Mutational analysis of a minibinder against phosphoheptose isomerase

The target of this study was a protein annotated as phosphoheptose isomerase, of which the sequence used may represent a single domain. Its binding site consisted largely of loops, including the N-terminal segment, with contributions from neighbouring strands and helices. All structures and binding changes described here came from computational modelling of the interface, and none was measured.

The target sequence was: MQNPNFIQVTNPDGTRGSVKLPHGITNYLIDIDGTICDDIPNEEPERIPKAMEIAGAKEKINSYYEAGHIITFFTSRLESTREITEKWLNDHGFKYHQMIMNKPRGGNYHLIDDKPVVATQFVNWESL

The starting design, a helical minibinder of 84 residues, was: SKKEKEKEELEYFKEYLEKKYKEFLKYKEKGDKKYIEDLQLLLMEIHFGYAQYRKVVKKNPKLYKRREKLFEKIRELQRELRSQ

Predicted complex (target, then binder):
């Protein structure tokens, strides 16, 4: 029985390509402020420990995690707030694999990638 | 049989998880922040192993918990290394 790993890729020119996720596994990139908790501006990091969860976030995200999907939080929060952000996530029971800090502020994101892209403008977790 | 196949998958995942734990211990011993990305890859590999065998792993609460504890240890080491 083979070890489950990233799928190895060979480019058309025969060189080693970047790995791919297994078929059926979604690579979720999920915002924090305004998506899983209260919208907290970077200027007020002291509010992070007391942030309120957004209804349904933990349950839905954890269901993706338990289904085998990859959960990466992708946040405009600064690297200096990583520890207090991870503490909040853990205290509130969120399951995740990675957190990427310093996402550019301001929204209006346009993602260009040679791999398939799906984008959701978040409204609420009930509709997802 | 279906029962024999599930037993084989369970034993495979137990061995796989032990191998990943040994890899974790090697990074822990080295203690260098340059391995933070390697630790992230290790965490992802453990998750892919779980994702492939999740039906049998979910039936084994001890093994599921052991996997989660290894995740916690990996993230804890990453935090320690970032603080250097």
């Amino acid at each position: 029985m083979q070890n489950p790993n990233f799928i190895q890729v060979t480019n058309p020119d025969g060189t080693r390509g970047s790995v791919k996720l297994p078929h059926g596994i979604t690579n979720y990139l999920i915002d924090i402020d305004g998506t899983i908790c209260d919208d907290i501006p970077n200027e007020e990091p002291e509010r992070i420990p007391k942030a309120m969860e957004i209804a349904g976030a933990k349950e839905k995200i954890n269901s993706y995690y338990e289904a085998g999907h990859i959960i990466t939080f992708f946040t405009s929060r600064l690297e200096s707030t990583r520890e207090i952000t991870e503490k909040w996530l853990n205290d509130h029971g969120f399951k995740y694999h990675q957190m990427i800090m310093n996402k550019p502020r301001g929204g209006n994101y346009h993602l260009i990638d040679d791999k398939p892209v799906v984008a959701t403008q978040f409204v609420n977790w009930e509709s997802l | 049989s279906k029962k024999e196949k599930e037993k084989e998958e369970l034993e495979y995942f137990k061995e796989y998880l032990e191998k990943k734990y040994k890899e974790f211990l090697k990074y822990k011993e080295k203690g260098d922040k340059k391995y933070i990305e390697d630790l992230q890859l290790l965490l992802m590999e453990i998750h892919f192993g779980y994702a492939q065998y999740r039906k049998v792993v979910k039936k084994n609460p001890k093994l599921y918990k052991r996997r989660e504890k290894l995740f916690e240890k990996i993230r804890e080491l990453q935090r320690e290394l970032r603080s250097q």

In the starting model, the binder's first helix lay against the target's N-terminus. The second crossed a largely nonpolar surface around target Phe6 and Ile70, and the third reached target Glu86, Lys95 and Tyr96. In each trial, a script chose mutations to the best binder so far, termed the parent.

Trial 1 introduced Leu43Gln/Lys58Tyr into the second helix, where Leu43 had rested against target His97 and Lys58 had hydrogen-bonded to the backbone of target Glu66. In the computational screen, the pair was predicted to weaken binding. The variant could not be placed reliably on the target, and the loss of either contact might have been responsible.

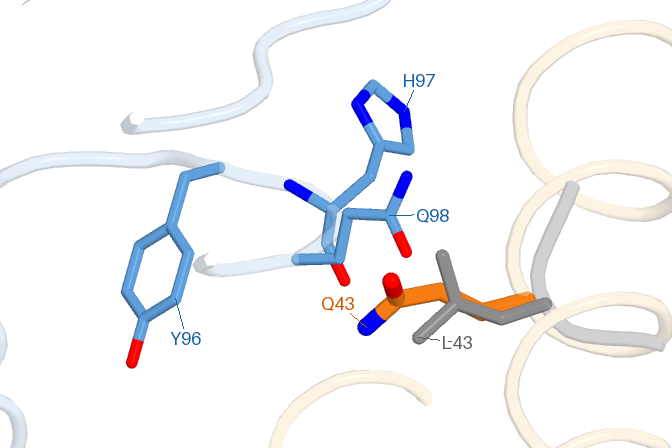
Leu43Gln is shown near target Tyr96, His97 and Gln98, with the old side chain gray, the new one orange and target residues blue. Dashes in these pictures mark polar contacts in a single prediction; the discussion ignores those that don't recur across predictions.

Trial 2 tested Tyr12Gln/Gly49Arg. In the first helix, Tyr12 had lain against target Met1 and Gln2, hydrogen-bonding to the latter's backbone, while Gly49 in the second had only grazed target Pro4. Neither parent nor variant was predicted to be the better binder, so the parent was kept. The variant's pose was uncertain, leaving open how either mutation was accommodated.

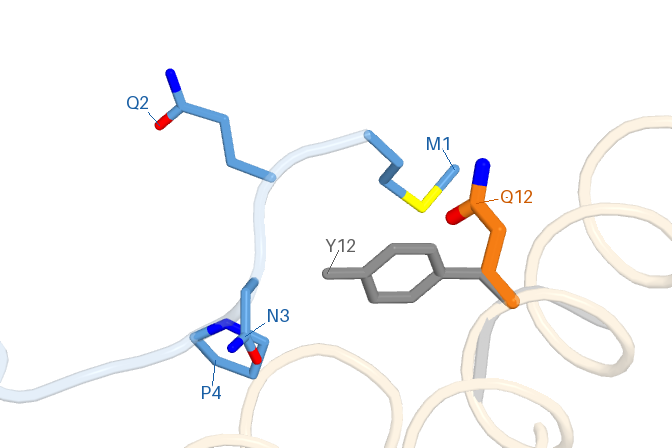
Tyr12Gln is shown beside target Met1 to Pro4, with the variant superimposed on the parent's pose.

Trial 3 made Arg82Asn in the third helix, where binder Arg82 had touched the target's own Arg82 despite their like charges. Predicted binding was impaired. No dependable pose emerged, but the long side chain may have contributed more through packing than it cost through repulsion.

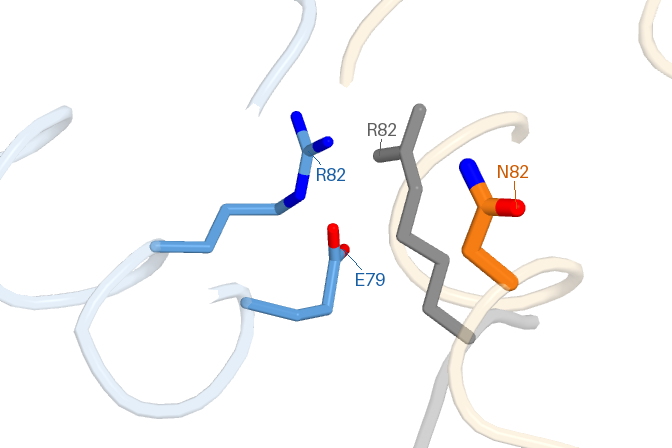
Binder Arg82Asn is shown with target Glu79 and Arg82.

Trial 4 altered adjacent residues of the second helix with Phe48Tyr/Gly49Phe. Phe48 had sat among target Asn5, Phe6, Leu21, Pro22 and Ile70, with Gly49 just reaching target Pro4. The prediction was that binding went down. A hydroxyl in a mostly nonpolar patch or a ring in place of glycine could each have been unfavourable, but the paired mutations and uncertain pose did not distinguish them.

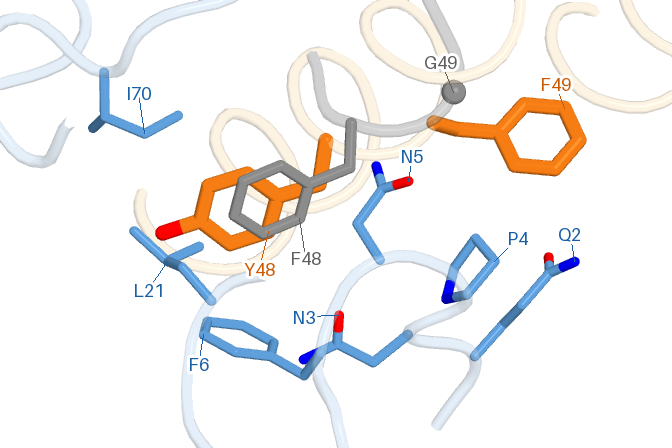
Phe48Tyr/Gly49Phe is shown with target Pro4, Phe6, Leu21 and Ile70.

Trial 5 examined Lys20Arg, at a first-helix position with no persistent target contact. The mutation was predicted to weaken binding. It conserved the charge and yielded no reliable pose, and the contacts did not explain the result.

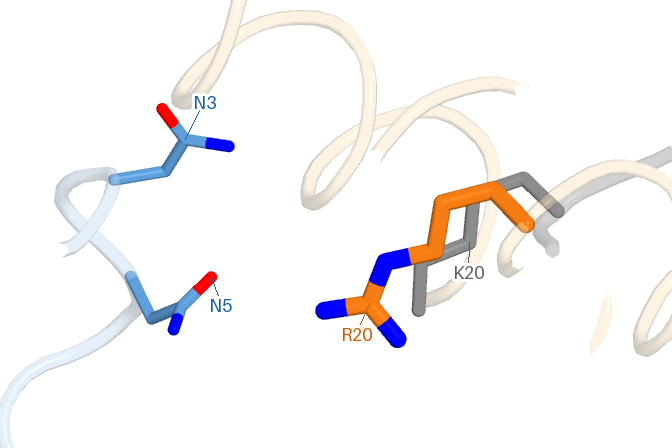
Lys20Arg is shown with target Asn3 and Asn5.

Trial 6 applied Arg82Leu to the binder arginine lying against target Arg82. Of the two designs, the parent was the better predicted binder. The variant's placement was unresolved, but since polar asparagine and nonpolar leucine both fared worse, arginine's reach may have mattered here.

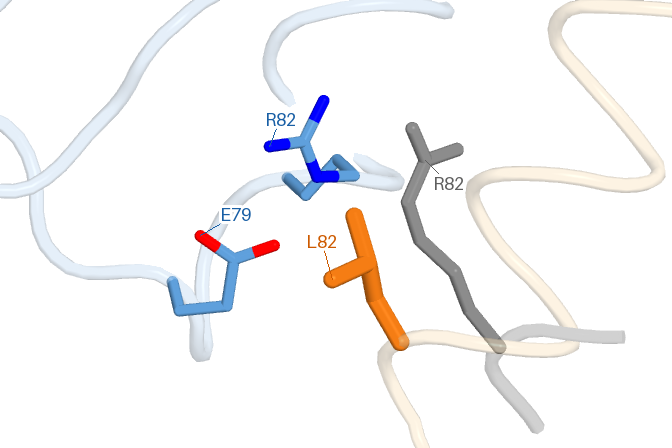
Binder Arg82Leu is shown opposite target Glu79 and Arg82.

Trial 7 reversed a charge in the second helix with Arg54Glu, where the arginine had leaned on target Ala67. Modelled binding was impaired. Although the new contacts could not be established, a shorter, acidic side chain might have lost that packing and been repelled by nearby target Glu66.

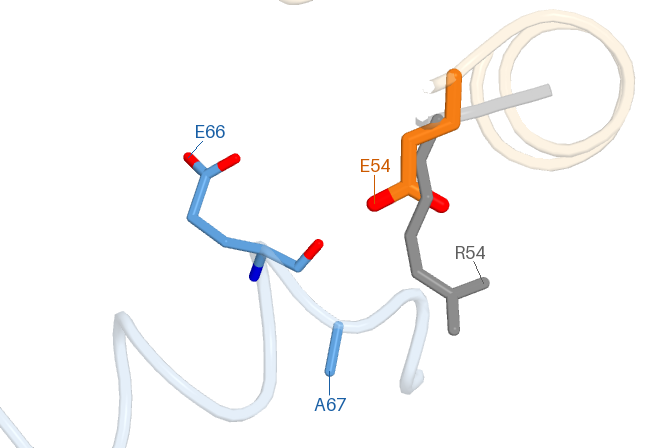
Arg54Glu is shown beside target Glu66 and Ala67.

Trial 8 introduced Tyr50Glu, replacing a second-helix tyrosine that had hydrogen-bonded to target Glu66. Predicted binding was essentially flat, and the parent was retained. No trustworthy pose was available to explain why an acid was tolerated in place of a glutamate's bonding partner.

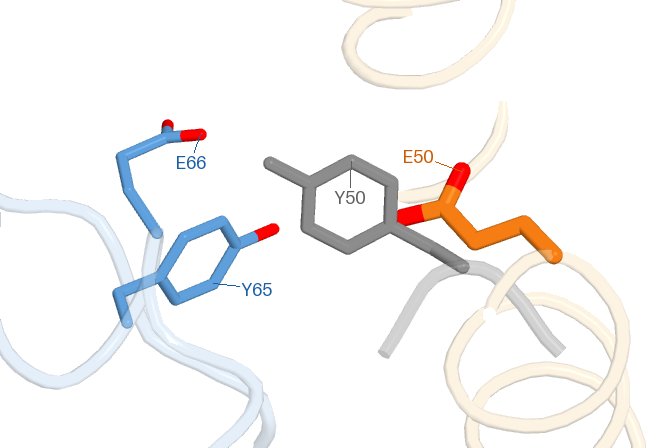
Tyr50Glu is shown with target Tyr65 and Glu66.

Trial 9 tested Tyr16Arg in the first helix, where the ring had rested on target Asn3 and Pro4. The screen predicted weaker binding. Aromatic rings often stack well against proline, and arginine may have been a poor substitute, though the variant's geometry remained uncertain.

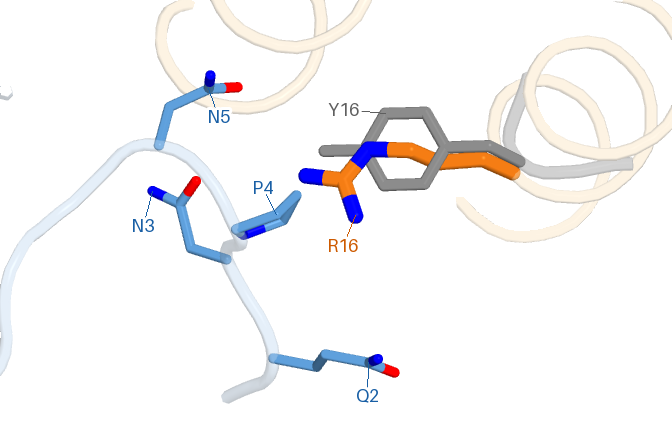
Tyr16Arg is shown alongside target Gln2 to Asn5.

Trial 10 made Gln40Lys in the second helix. Gln40 had hydrogen-bonded to the backbone of target His97 and touched target Gln98. The parent was expected to be the better binder of the two. No pose was established, but lysine, which is charged and can only donate hydrogen bonds, may have been unable to reproduce the amide's interaction.

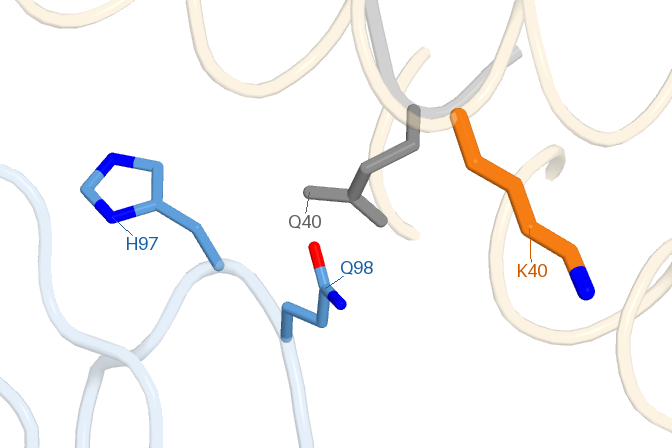
Gln40Lys is shown with target His97 and Gln98.

Trial 11 combined Glu9Met/Tyr64Gly. Glu9 in the first helix had contacted target Met1, and Tyr64 in the third had hydrogen-bonded to target Glu66 and Lys95. Computed binding was impaired, and the variant had no well-defined placement. Glycine cannot make those side-chain bonds and tends to destabilise helices, a plausible cause that could not be separated from Glu9Met.

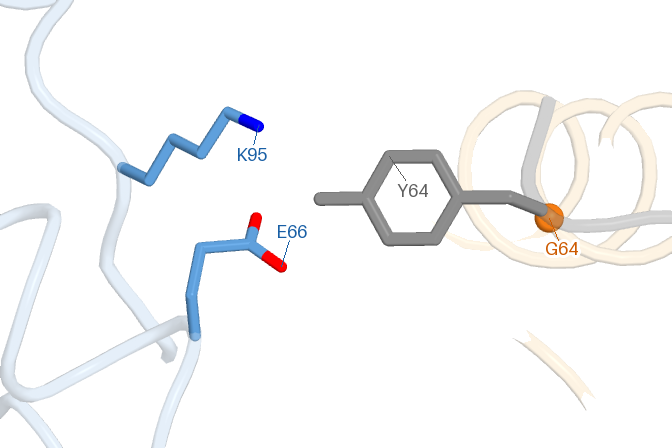
Tyr64Gly is shown with target Glu66 and Lys95.

Trial 12 introduced Phe48Ile alone, replacing the ring that had lain among target Asn5, Phe6, Leu21, Pro22 and Ile70. Predicted binding went up, and the variant became the parent. Ile48 gave up target Ile70, kept the other partners and added target Pro4 and Ile25. Elsewhere, binder Ala51 met target Ile25, and binder Glu68 gained a hydrogen bond to target Tyr65. A compact, branched side chain apparently fitted this nonpolar patch better than an aromatic ring.

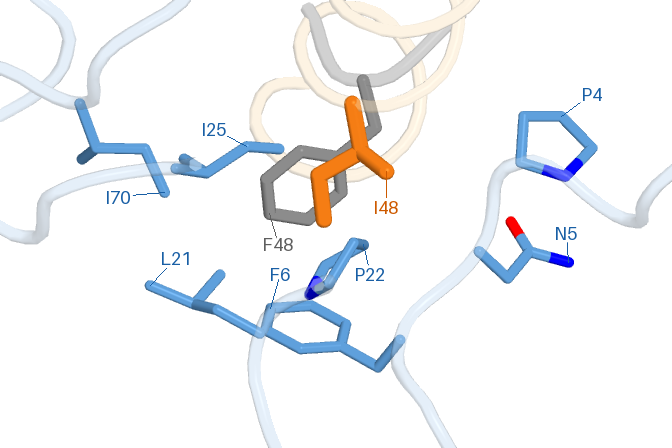
Phe48Ile is shown among target Pro4, Phe6, Leu21, Pro22, Ile25 and Ile70.

Trial 13 changed the neighbouring residue with His47Gln. In the parent, His47 had packed against target Gly68, His69 and His97, hydrogen-bonding to the backbones of the first two and the side chain of the last. The mutation was predicted to strengthen binding greatly and was carried forward. Gln47 kept the bonds to target His69 and His97, exchanged the backbone bond at Gly68 for one at Tyr65, and added packing against Ile70. Its flexible amide probably matched this stretch of backbone better than a rigid ring did. The wider interface also shifted: binder Glu45 reached target Phe6 and binder Arg82 formed a salt bridge with target Glu79, while binder Gln40 and Leu43 lost their contacts with target His97.

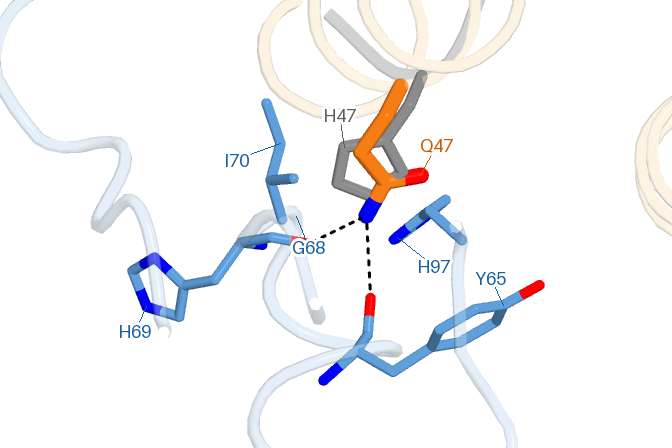
His47Gln is shown with target Tyr65, Gly68, His69, Ile70 and His97.

Trial 14 placed Arg75Met/Ser83Lys in the third helix. Arg75 had lain against target Tyr96 and hydrogen-bonded to its backbone, whereas Ser83 had no lasting contact. The variant was the better predicted binder and replaced the parent. Met75 kept the packing without the hydrogen bond, and Lys83 only brushed target Glu83. Binder Gln40 regained its bond to the backbone of target His97, and binder Arg82 lost its salt bridge. Methionine may have suited the aromatic surface, or lysine the acidic surroundings, but neither was tested alone.

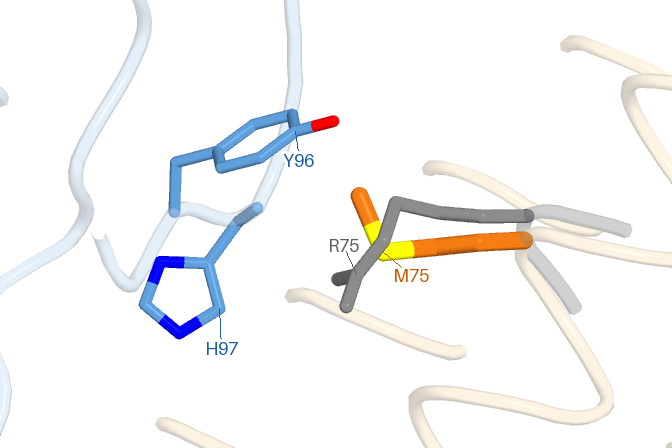
Arg75Met is shown beside target Tyr96 and His97.

Trial 15 tested Arg54Ile. In this parent, Arg54 both touched target Ala67 and hydrogen-bonded to its backbone. Predicted binding was severely impaired, and no credible pose was found. Together with Arg54Glu, this suggested that the position needed arginine's length, positive charge or ability to donate hydrogen bonds.

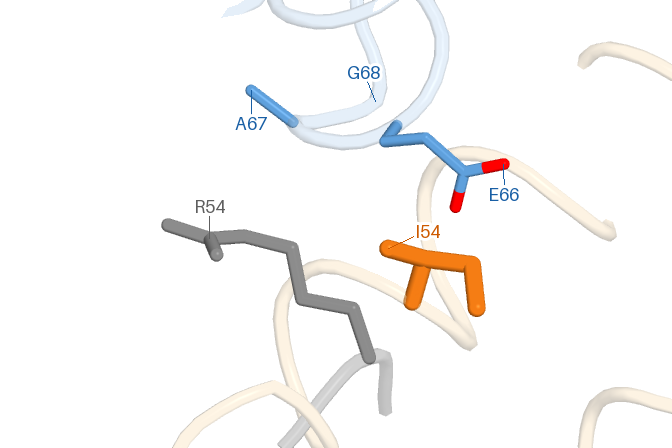
Arg54Ile is shown with target Glu66, Ala67 and Gly68.

Trial 16 added a methyl group through Gly49Ala, where the glycine had made only glancing contact with target Pro4. Predicted binding fell sharply. Ala49 now pressed against Pro4, but hydrogen bonds were lost from binder Tyr16 and Gln40 to the backbones of target Pro4 and His97, respectively, and from binder Tyr50 to target Glu66. The methyl may have wedged the surfaces apart. This reading agreed with the trial containing Gly49Phe, but Gly49Arg had been tolerated alongside Tyr12Gln in the starting design, so the constraint may have depended on the surrounding sequence.

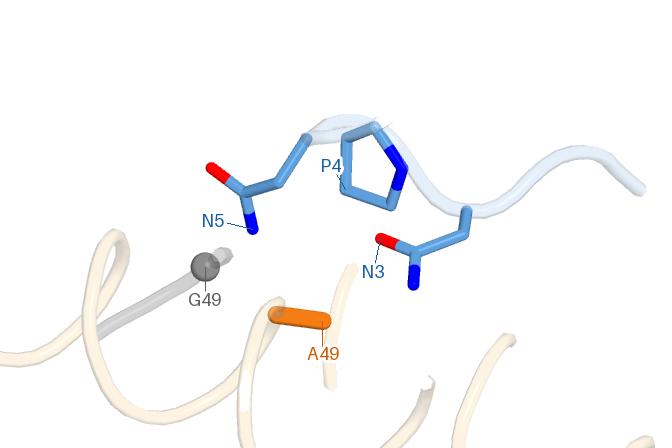
Gly49Ala is shown with target Asn3, Pro4 and Asn5.

The best design overall came from trial 14, carried His47Gln/Phe48Ile/Arg75Met/Ser83Lys, and was predicted to bind far better than the starting design through a confidently modelled interface. Its sequence was: SKKEKEKEELEYFKEYLEKKYKEFLKYKEKGDKKYIEDLQLLLMEIQIGYAQYRKVVKKNPKLYKRREKLFEKIMELQRELRKQ

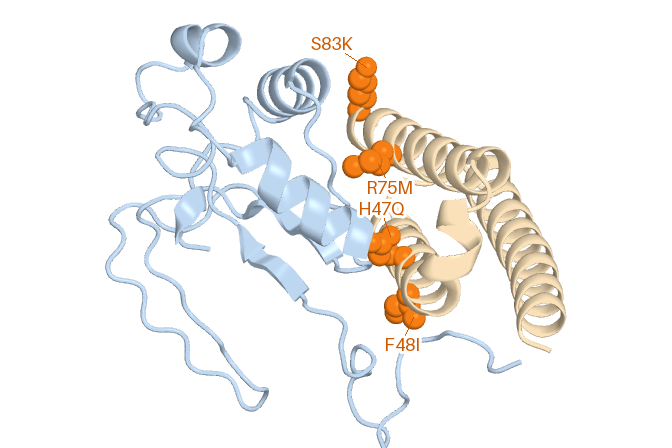
The whole final complex is shown with the target pale blue, the binder pale orange and side chains differing from the start as orange spheres.

Taken together, the predictions favoured an interface centred on the binder's second helix. Position 47 suited a flexible amide that bonded to target His97 and the backbone of Tyr65 and His69, and position 48 suited a branched aliphatic side chain against target Phe6, Leu21, Pro22 and Ile25. Around this centre, they favoured keeping binder Tyr16 on target Pro4, binder Gln40 at the backbone of target His97, and long arginines at binder positions 54 and 82. Binder Met75 and Lys83 were supported only as a pair. The predictions argued against shortening those arginines, even to relieve an apparent charge clash, against the basic replacements tried at positions 16, 20 and 40, and against adding even a methyl group at Gly49 in the final interface.